Designing a minibinder against a bacterial DUF86 protein

The target is a bacterial DUF86 domain-containing protein, and the sequence used here may be just one domain of it. The binding site is mostly helical, with many charged and polar side chains, and has a loop along one edge.

Target sequence: MSASSDLKSQVMKSLLQAKSHLEYSFKKVQKIPLSSENLTEEQLETLESFSSRFARLSDMIISKYFRLLLKEKDPAYQGSVLDILNQAEKYGWIEDAKIWKRIRELRNVAAHEYEASNYKQLYTELIQLTPHLLKVSVDL

Starting binder, 90 residues: MSYEEVFEKFYKDAKRIFEEGDGDLEEFKESAISFSNALGAFLEENEADPEEALELARKIKEIVEKHAKNPKEALRALNFLERYLEDALQ

In silico complex, binder last:
């Protein structure tokens, strides 16, 4: 009861902080000329911070927040990421599970993208998907 | 698989690939993806210590720096992980 309420409050605070961090990096990354052959080290650091914060917020939303909400409805809930995303769509927490399956795919790809020739495609898509992460309500 | 087993597997993979020369960058990328996926869940369930995970990432970074002939891409994967964990520790 009290411990459960405290847990949800902590998750919401952490979620808000992670959203703020991603918002900051999101604004900075959009100024980077992704087609450039020679990004500066500062620009590369900005890309890395953006993608890591994208991944962190994605993980927090799916693996912690949505799972917590589903366990509030059914304490015995055990489901995969795919099951969580389908349930989140059903409850209207996200618009489209297919978009979130792509978010999850890109979260994994971003951790290992080393080829500069792939940066434009990867980061363009991460930028396009970021609003979906940022608009998830913390008051569901 | 326990988080200790997942940590040990990632460490052993890095040593095998870079220190022993038995594997390539693609195998390291696959191992790092597997670790990253498992770590996210363990951290959000409070089963893994982000400081221990960060120490592991730094140990693997040292292995890559010491043994990899062309370390840049492997180091970028480890930089991603470090930044993820540093954000989690805030």
């Amino acid at each position: 009861m009290s411990a459960s309420s405290d847990l949800k409050s902590q998750v919401m605070k952490s979620l808000l902080q992670a959203k703020s961090h991603l918002e900051y990096s999101f604004k900075k990354v959009q100024k980077i000329p992704l087609s450039s052959e020679n990004l500066t080290e500062e620009q590369l650091e900005t890309l890395e911070s953006f993608s890591s914060r994208f991944a962190r917020l994605s993980d927090m939303i799916i693996s912690k927040y949505f799972r917590l909400l589903l366990k509030e409805k059914d304490p015995a809930y055990q489901g995969s990421v795919l099951d969580i995303l389908n349930q989140a769509e059903k409850y209207g927490w996200i618009e489209d599970a297919k978009i979130w399956k792509r978010i999850r795919e890109l979260r994994n790809v971003a951790a290992h993208e080393y080829e500069a020739s792939n940066y434009k495609q990867l980061y363009t898509e991460l930028i396009q998907l970021t609003p979906h992460l940022l608009k998830v309500s913390v008051d569901l | 698989m326990s988080y200790e087993e997942v940590f040990e597997k990632f460490y052993k993979d890095a040593k095998r690939i870079f220190e022993e020369g038995d594997g390539d960058l693609e195998e390291f990328k696959e191992s790092a993806i597997s670790f990253s996926n498992a770590l996210g869940a363990f951290l959000e369930e409070n089963e893994a210590d982000p400081e221990e995970a960060l120490e592991l990432a730094r140990k693997i970074k040292e292995i890559v720096e010491k043994h990899a002939k062309n370390p840049k891409e492997a180091l970028r994967a480890l930089n991603f992980l470090e930044r993820y964990l540093e954000d989690a520790l805030q």

The binder meets the site with its second and fourth helices. Helix 4 lies along the target's helical stretch from E45 to D59, while helix 2 runs from the target's loop residues H112 and Y114 across to its M60, S63 and K64.

The structures and effects on binding described here are computed estimates, presumably sensible but not measured. Each variant is built on the best design so far, the incumbent, and compared with it. Substitutions are always in the binder.

1. G40R is predicted to diminish binding. The glycine, in helix 2, only grazes the target's D59, and with arginine there the binder has no reliable modelled placement. An arginine could in principle pair with that aspartate, but there may be too little room for it.

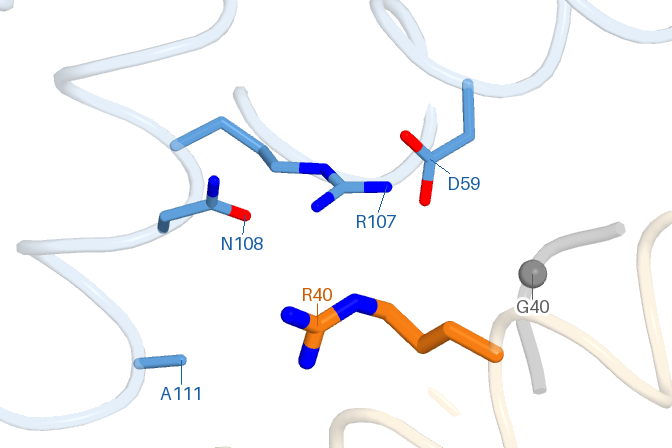
G40R beside target D59, R107, N108 and A111, with the old side chain in gray, the new one in orange and target residues in blue. These views use one predicted model apiece and draw its polar contacts as dashes; the text counts only contacts that most of the models share.

2. N37Q with G40A leaves predicted binding about the same. Residue 37 gives up a hydrogen bond to target R107 and contact with N108 to rest against H112, while A40 only brushes the target. The binder also loses the S36 backbone hydrogen bond to target R107 and the E44 contact with target K64. Gains and losses may offset each other, and neither substitution is kept.

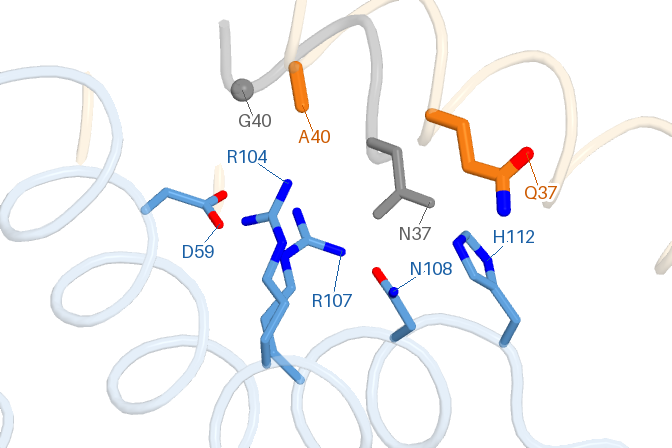
N37Q and G40A with target D59, R104, R107, N108 and H112.

3. With E44D, the modelled interaction gets weaker. The glutamate in helix 2 forms a salt bridge with target R56 and lies against M60, S63 and K64, whereas the aspartate variant cannot be placed with confidence. The charge is the same, so the trouble may be that aspartate holds it closer to the backbone and offers less hydrocarbon for packing.

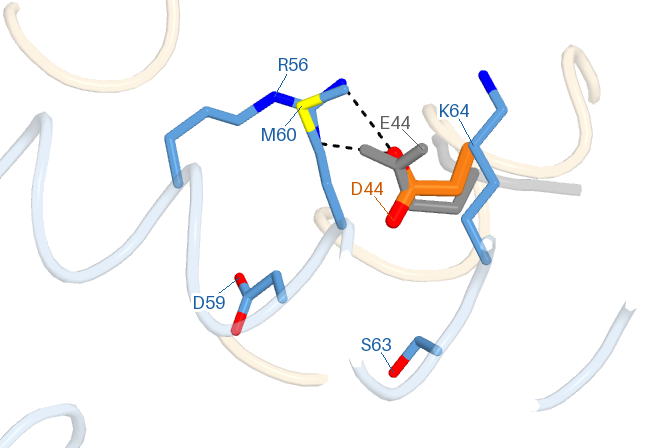
E44D among target R56, D59, M60, S63 and K64.

4. A32S together with L81F is predicted to boost binding. Neither original residue has a lasting contact with the target. The new serine hydrogen-bonds to target H112, while the phenylalanine, in helix 4, makes no consistent contact. The added bond is a plausible cause, though its effect cannot be separated from that of F81. Both substitutions enter the incumbent.

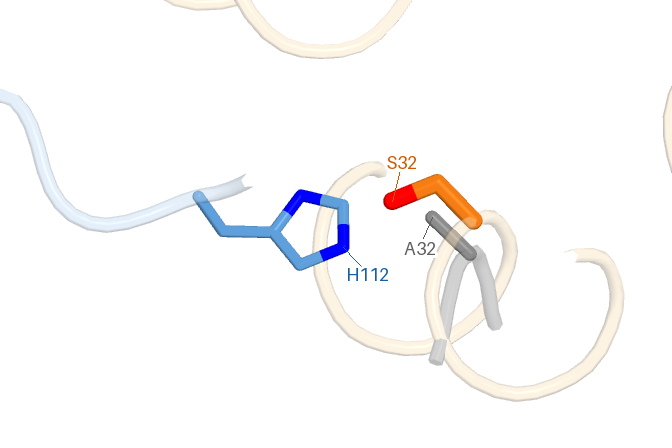
A32S next to target H112.

5. S32K reduces predicted binding. The serine's hydrogen bond to target H112 is replaced by one from lysine to the backbone of target A111. A long, flexible side chain costs more to hold in place, which may make this a poor trade. S32 stays.

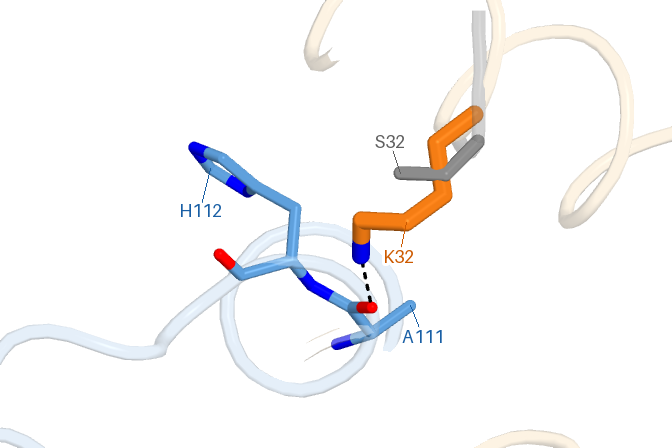
S32K with target A111 and H112.

6. R83T is predicted to be advantageous. The arginine in helix 4 stretches over target E45, E48 and S49 and forms a salt bridge with E48, while threonine sits against target S52. Its neighbours gain contacts too: binder R76 packs against target E48, N79 hydrogen-bonds to that same glutamate, and F80 gains a backbone hydrogen bond with target S52. The smaller residue seems to let the helix seat better, outweighing the lost salt bridge. T83 is carried forward.

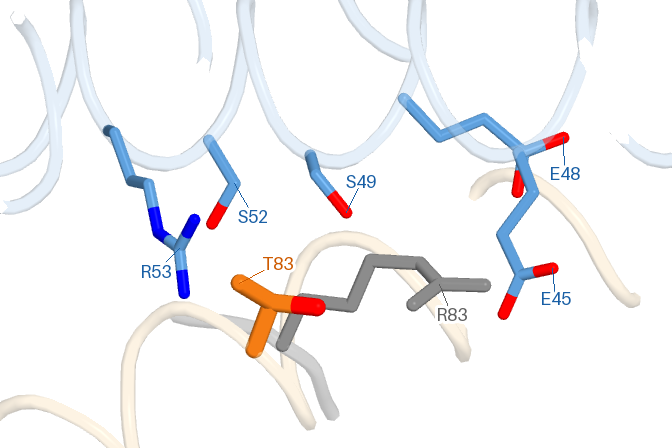
R83T facing target E45, E48, S49, S52 and R53.

7. Combining N37D and D87A is predicted to be severely damaging. In the incumbent, N37 touches target N108, and D87 hydrogen-bonds to target H21, pairs with R53 and leans on R56. The variant yields no trustworthy bound arrangement. Stripping away such a well-connected carboxylate is a likely cause, but the new charge at 37 may contribute.

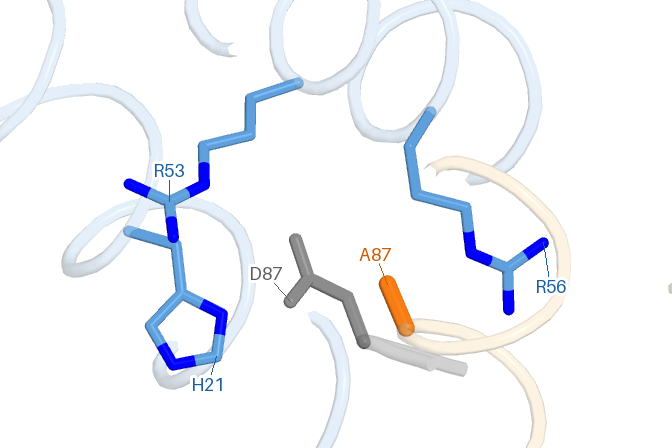
D87A with target H21, R53 and R56.

8. S36D plus A88Q weakens the modelled interaction. Serine's hydrogen bonds to target R107 give way to a salt bridge with it, and the aspartate also hydrogen-bonds to target H112. Residue 88 rests on target R56 both before and after, while binder E44 loses touch with target K64. These contacts do not clearly explain the decline, and the pair is dropped.

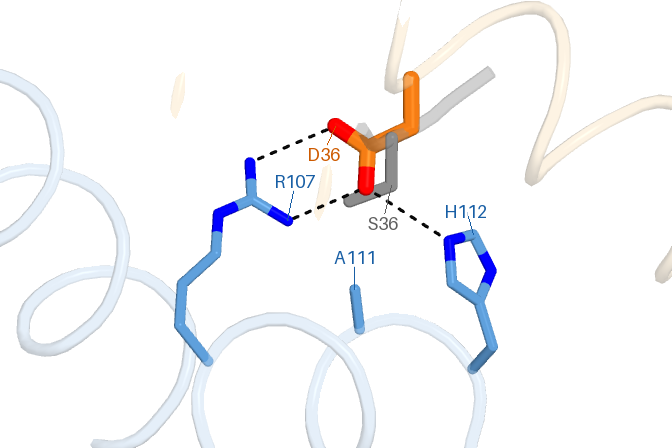
S36D near target R107, A111 and H112.

9. With K72R and Q90N, predicted binding is sharply reduced. R72 retains the salt bridge to target E41 and adds one to E48, while residue 90, at the binder's tail, swaps a hydrogen bond to target H21 for a backbone one with Q17. On helix 2, S32 loses its bond to target H112 and S36 its backbone bond to target R107. The new contacts may come at the price of shifting that helix.

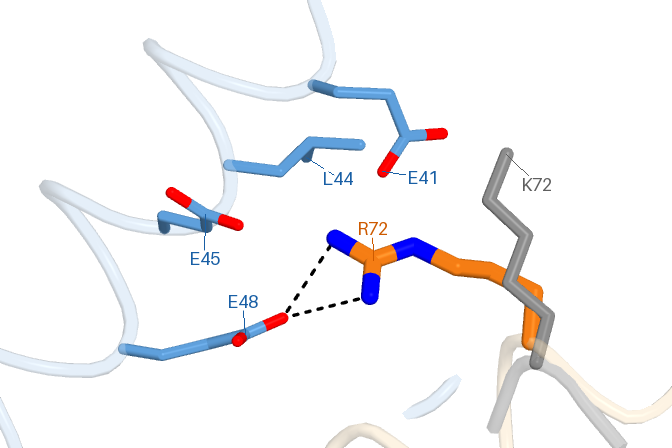
K72R with target E41, L44, E45 and E48.

10. E73R is predicted to be tolerated, with little change either way. Both side chains lie against target Y114, and arginine adds a salt bridge to E115. Charge pairs exposed to water often contribute little, which could be the case here. The incumbent keeps E73.

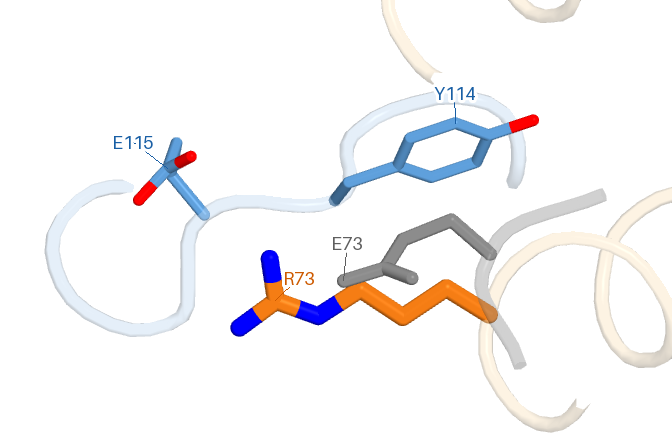
E73R beside target Y114 and E115.

11. S36D paired with I63L leaves predicted binding essentially unchanged. D36 again forms a salt bridge with target R107 and a hydrogen bond with H112, while binder residue 63, in helix 3, stays out of the interface. Binder D87 exchanges its bond to target H21 for a backbone bond with Q17. The comparison casts suspicion on A88Q in variant 8, although neither variant tests S36D alone. The incumbent stands.

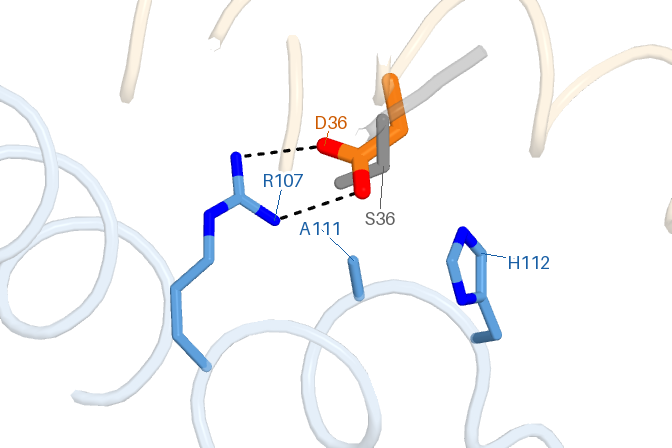
S36D shown with target R107, A111 and H112.

12. Y84L is predicted to diminish binding greatly. The tyrosine in helix 4 lies across target A55 and R56 and hydrogen-bonds to D59, and without it no convincing complex emerges. Leucine is hydrophobic but has neither the flat ring nor the hydroxyl, and either or both may be needed here.

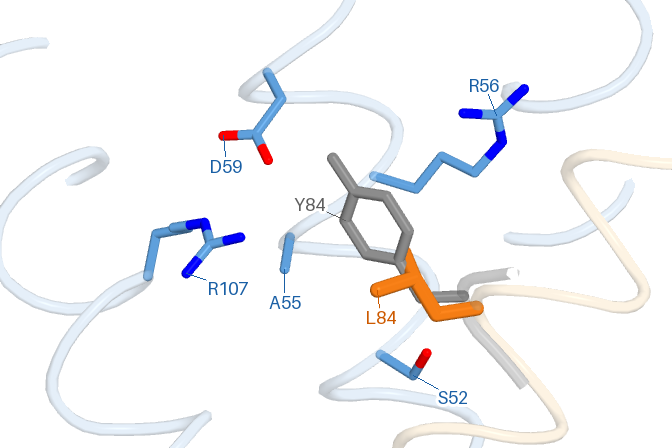
Y84L among target S52, A55, R56, D59 and R107.

13. E44V makes the modelled interaction stronger. In the current incumbent, E44 touches target S63 and K64 but no longer has its salt bridge to R56. Valine keeps those contacts, adds target D59 and makes a backbone hydrogen bond with K64. Together with E44D, this suggests that the spot suits a nonpolar side chain better than an acid, perhaps because D59 is so near. V44 is adopted.

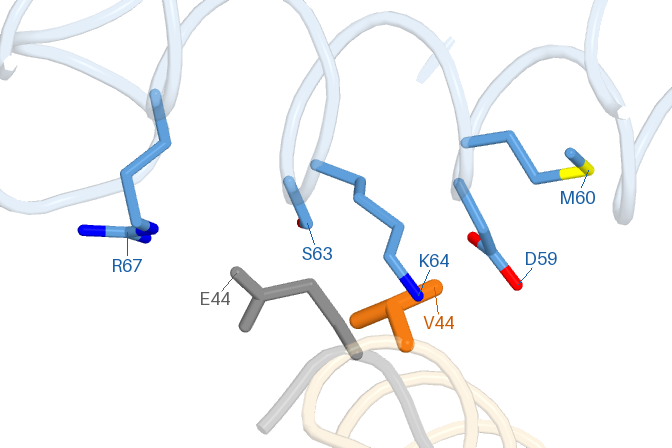
E44V with target D59, M60, S63, K64 and R67.

14. G40A on its own is predicted to be strongly damaging. Like glycine, alanine only skims target D59 and R107, but other helix 2 contacts vanish: S32 with target H112, the S36 backbone with target R107, and N37 with target N108. Even a methyl group may nudge the helix out of place. The same substitution is tolerated alongside N37Q in variant 2, so its cost apparently depends on the surrounding sequence.

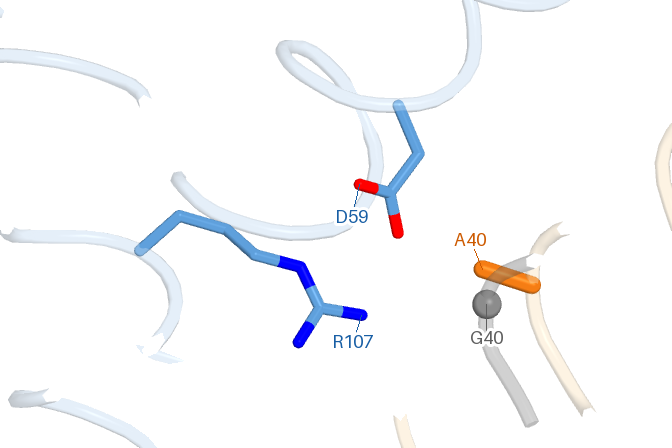
G40A near target D59 and R107.

15. V6K greatly reduces predicted binding. Position 6 is in helix 1, where neither residue has a steady contact with the target, so the interface offers no explanation. One possibility is that a charge in place of valine disturbs the packing of the binder's own helices.

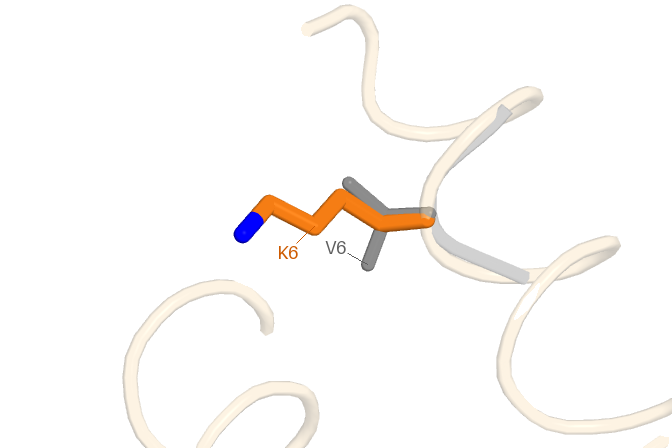
V6K, with no target residue close enough to be drawn.

16. With I33A, the modelled interaction gets much weaker. Alanine still touches target H112, as isoleucine does, but binder S32 and F81 both lose their contacts with that histidine, and N37 parts from target N108. The bulk of isoleucine probably supports the fit between the binder and this loop.

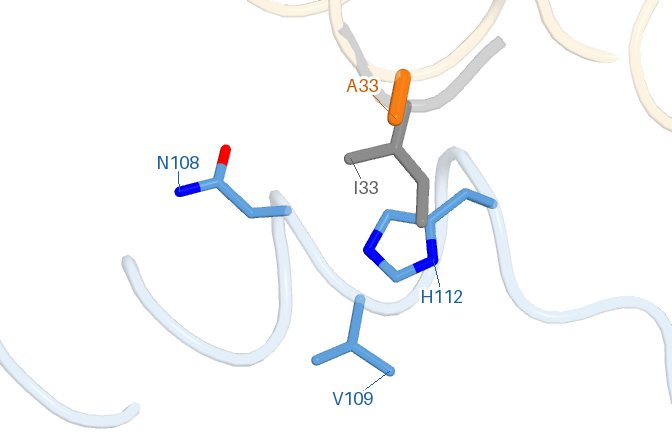
I33A with target N108, V109 and H112.

17. Q90L is predicted to diminish binding substantially. In this comparison, either side chain at the binder's last position makes only glancing contact with target Q17 and H21. Elsewhere, D87 loses its hydrogen bond to target H21, K29 its salt bridge to target E113, and N37 its contact with target N108. The effect looks indirect, and the local contacts do not account for its size.

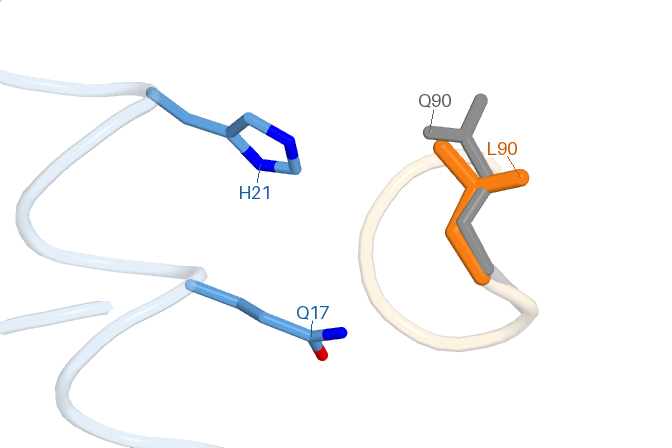
Q90L beside target Q17 and H21.

18. V44I with A77S improves predicted binding. Isoleucine extends the packing at 44 to target M60, though the backbone bond to K64 goes. In helix 4, an alanine that hardly reaches the target's loop becomes a serine hydrogen-bonded to H112 and Y114. Nearby, binder S36 trades a hydrogen bond to target R107 for one to N108, and S32 now rests on target H112 without bonding to it. Either substitution could supply the gain, and both are kept.

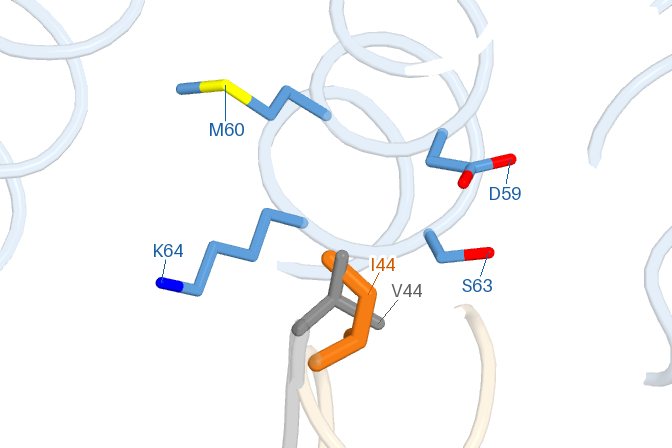
V44I facing target D59, M60, S63 and K64.

19. K29R makes no appreciable difference to predicted binding. Like lysine, arginine at this helix 2 position lies against target H112 and Y114 and forms a salt bridge with E113. Either long, positive side chain appears to serve, and the incumbent retains K29.

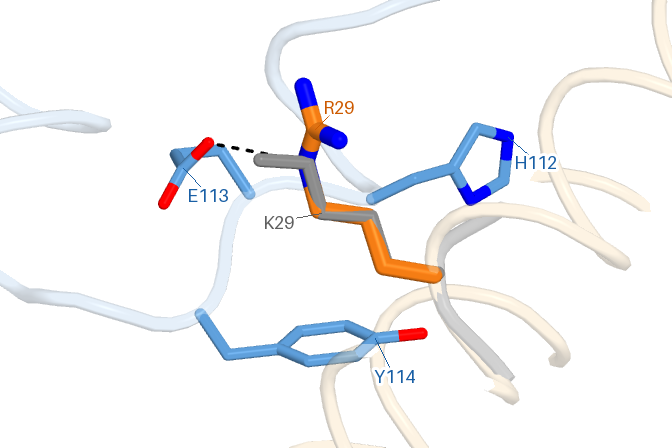
K29R with target H112, E113 and Y114.

The best design overall is variant 18, which carries A32S, E44I, A77S, L81F and R83T. Its predicted binding is far stronger than that of the starting design, and its interface is modelled with confidence.

Final sequence: MSYEEVFEKFYKDAKRIFEEGDGDLEEFKESSISFSNALGAFLIENEADPEEALELARKIKEIVEKHAKNPKEALRSLNFFETYLEDALQ

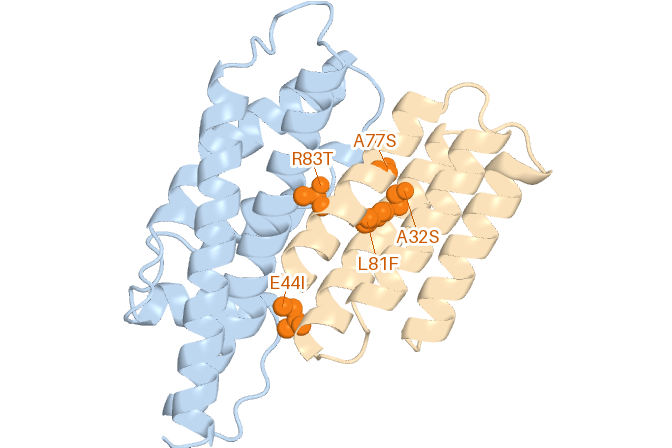
The whole final complex, with the target in pale blue, the binder in pale orange and the side chains that differ from the start as orange spheres.

So what does this target want from a binder? Along helix 4, the predictions favor aromatic packing flanked by polar contacts. Binder F80, which is never varied, covers target S51, S52 and A55 and reaches the loop, while Y84 lies on target A55 and R56 and hydrogen-bonds to D59. Position 83 does better with a compact threonine than with arginine. An aspartate at 87 complements target H21 and R53, although its removal is tested only in a pair.

Along helix 2, the predictions favor a branched nonpolar residue at 44, against the target patch from D59 to K64, and glycine at 40. Around target H112 they favor the bulk of isoleucine at 33, and accept lysine or arginine at 29 to pair with target E113. Serines at 32 and 77 and phenylalanine at 81 also surround that histidine, though each arrives with another substitution.

The changes to avoid, by these predictions, are aspartate at 44, lysine at 32, added bulk at 40, and trimming I33 or Y84. Positions with little or no target contact also need care, since lysine at 6 and leucine at 90 are both predicted to be very costly. Extra salt bridges are no sure route either: the variants that add one at 36, 72 or 73 bring no predicted gain, and close fit appears to matter more.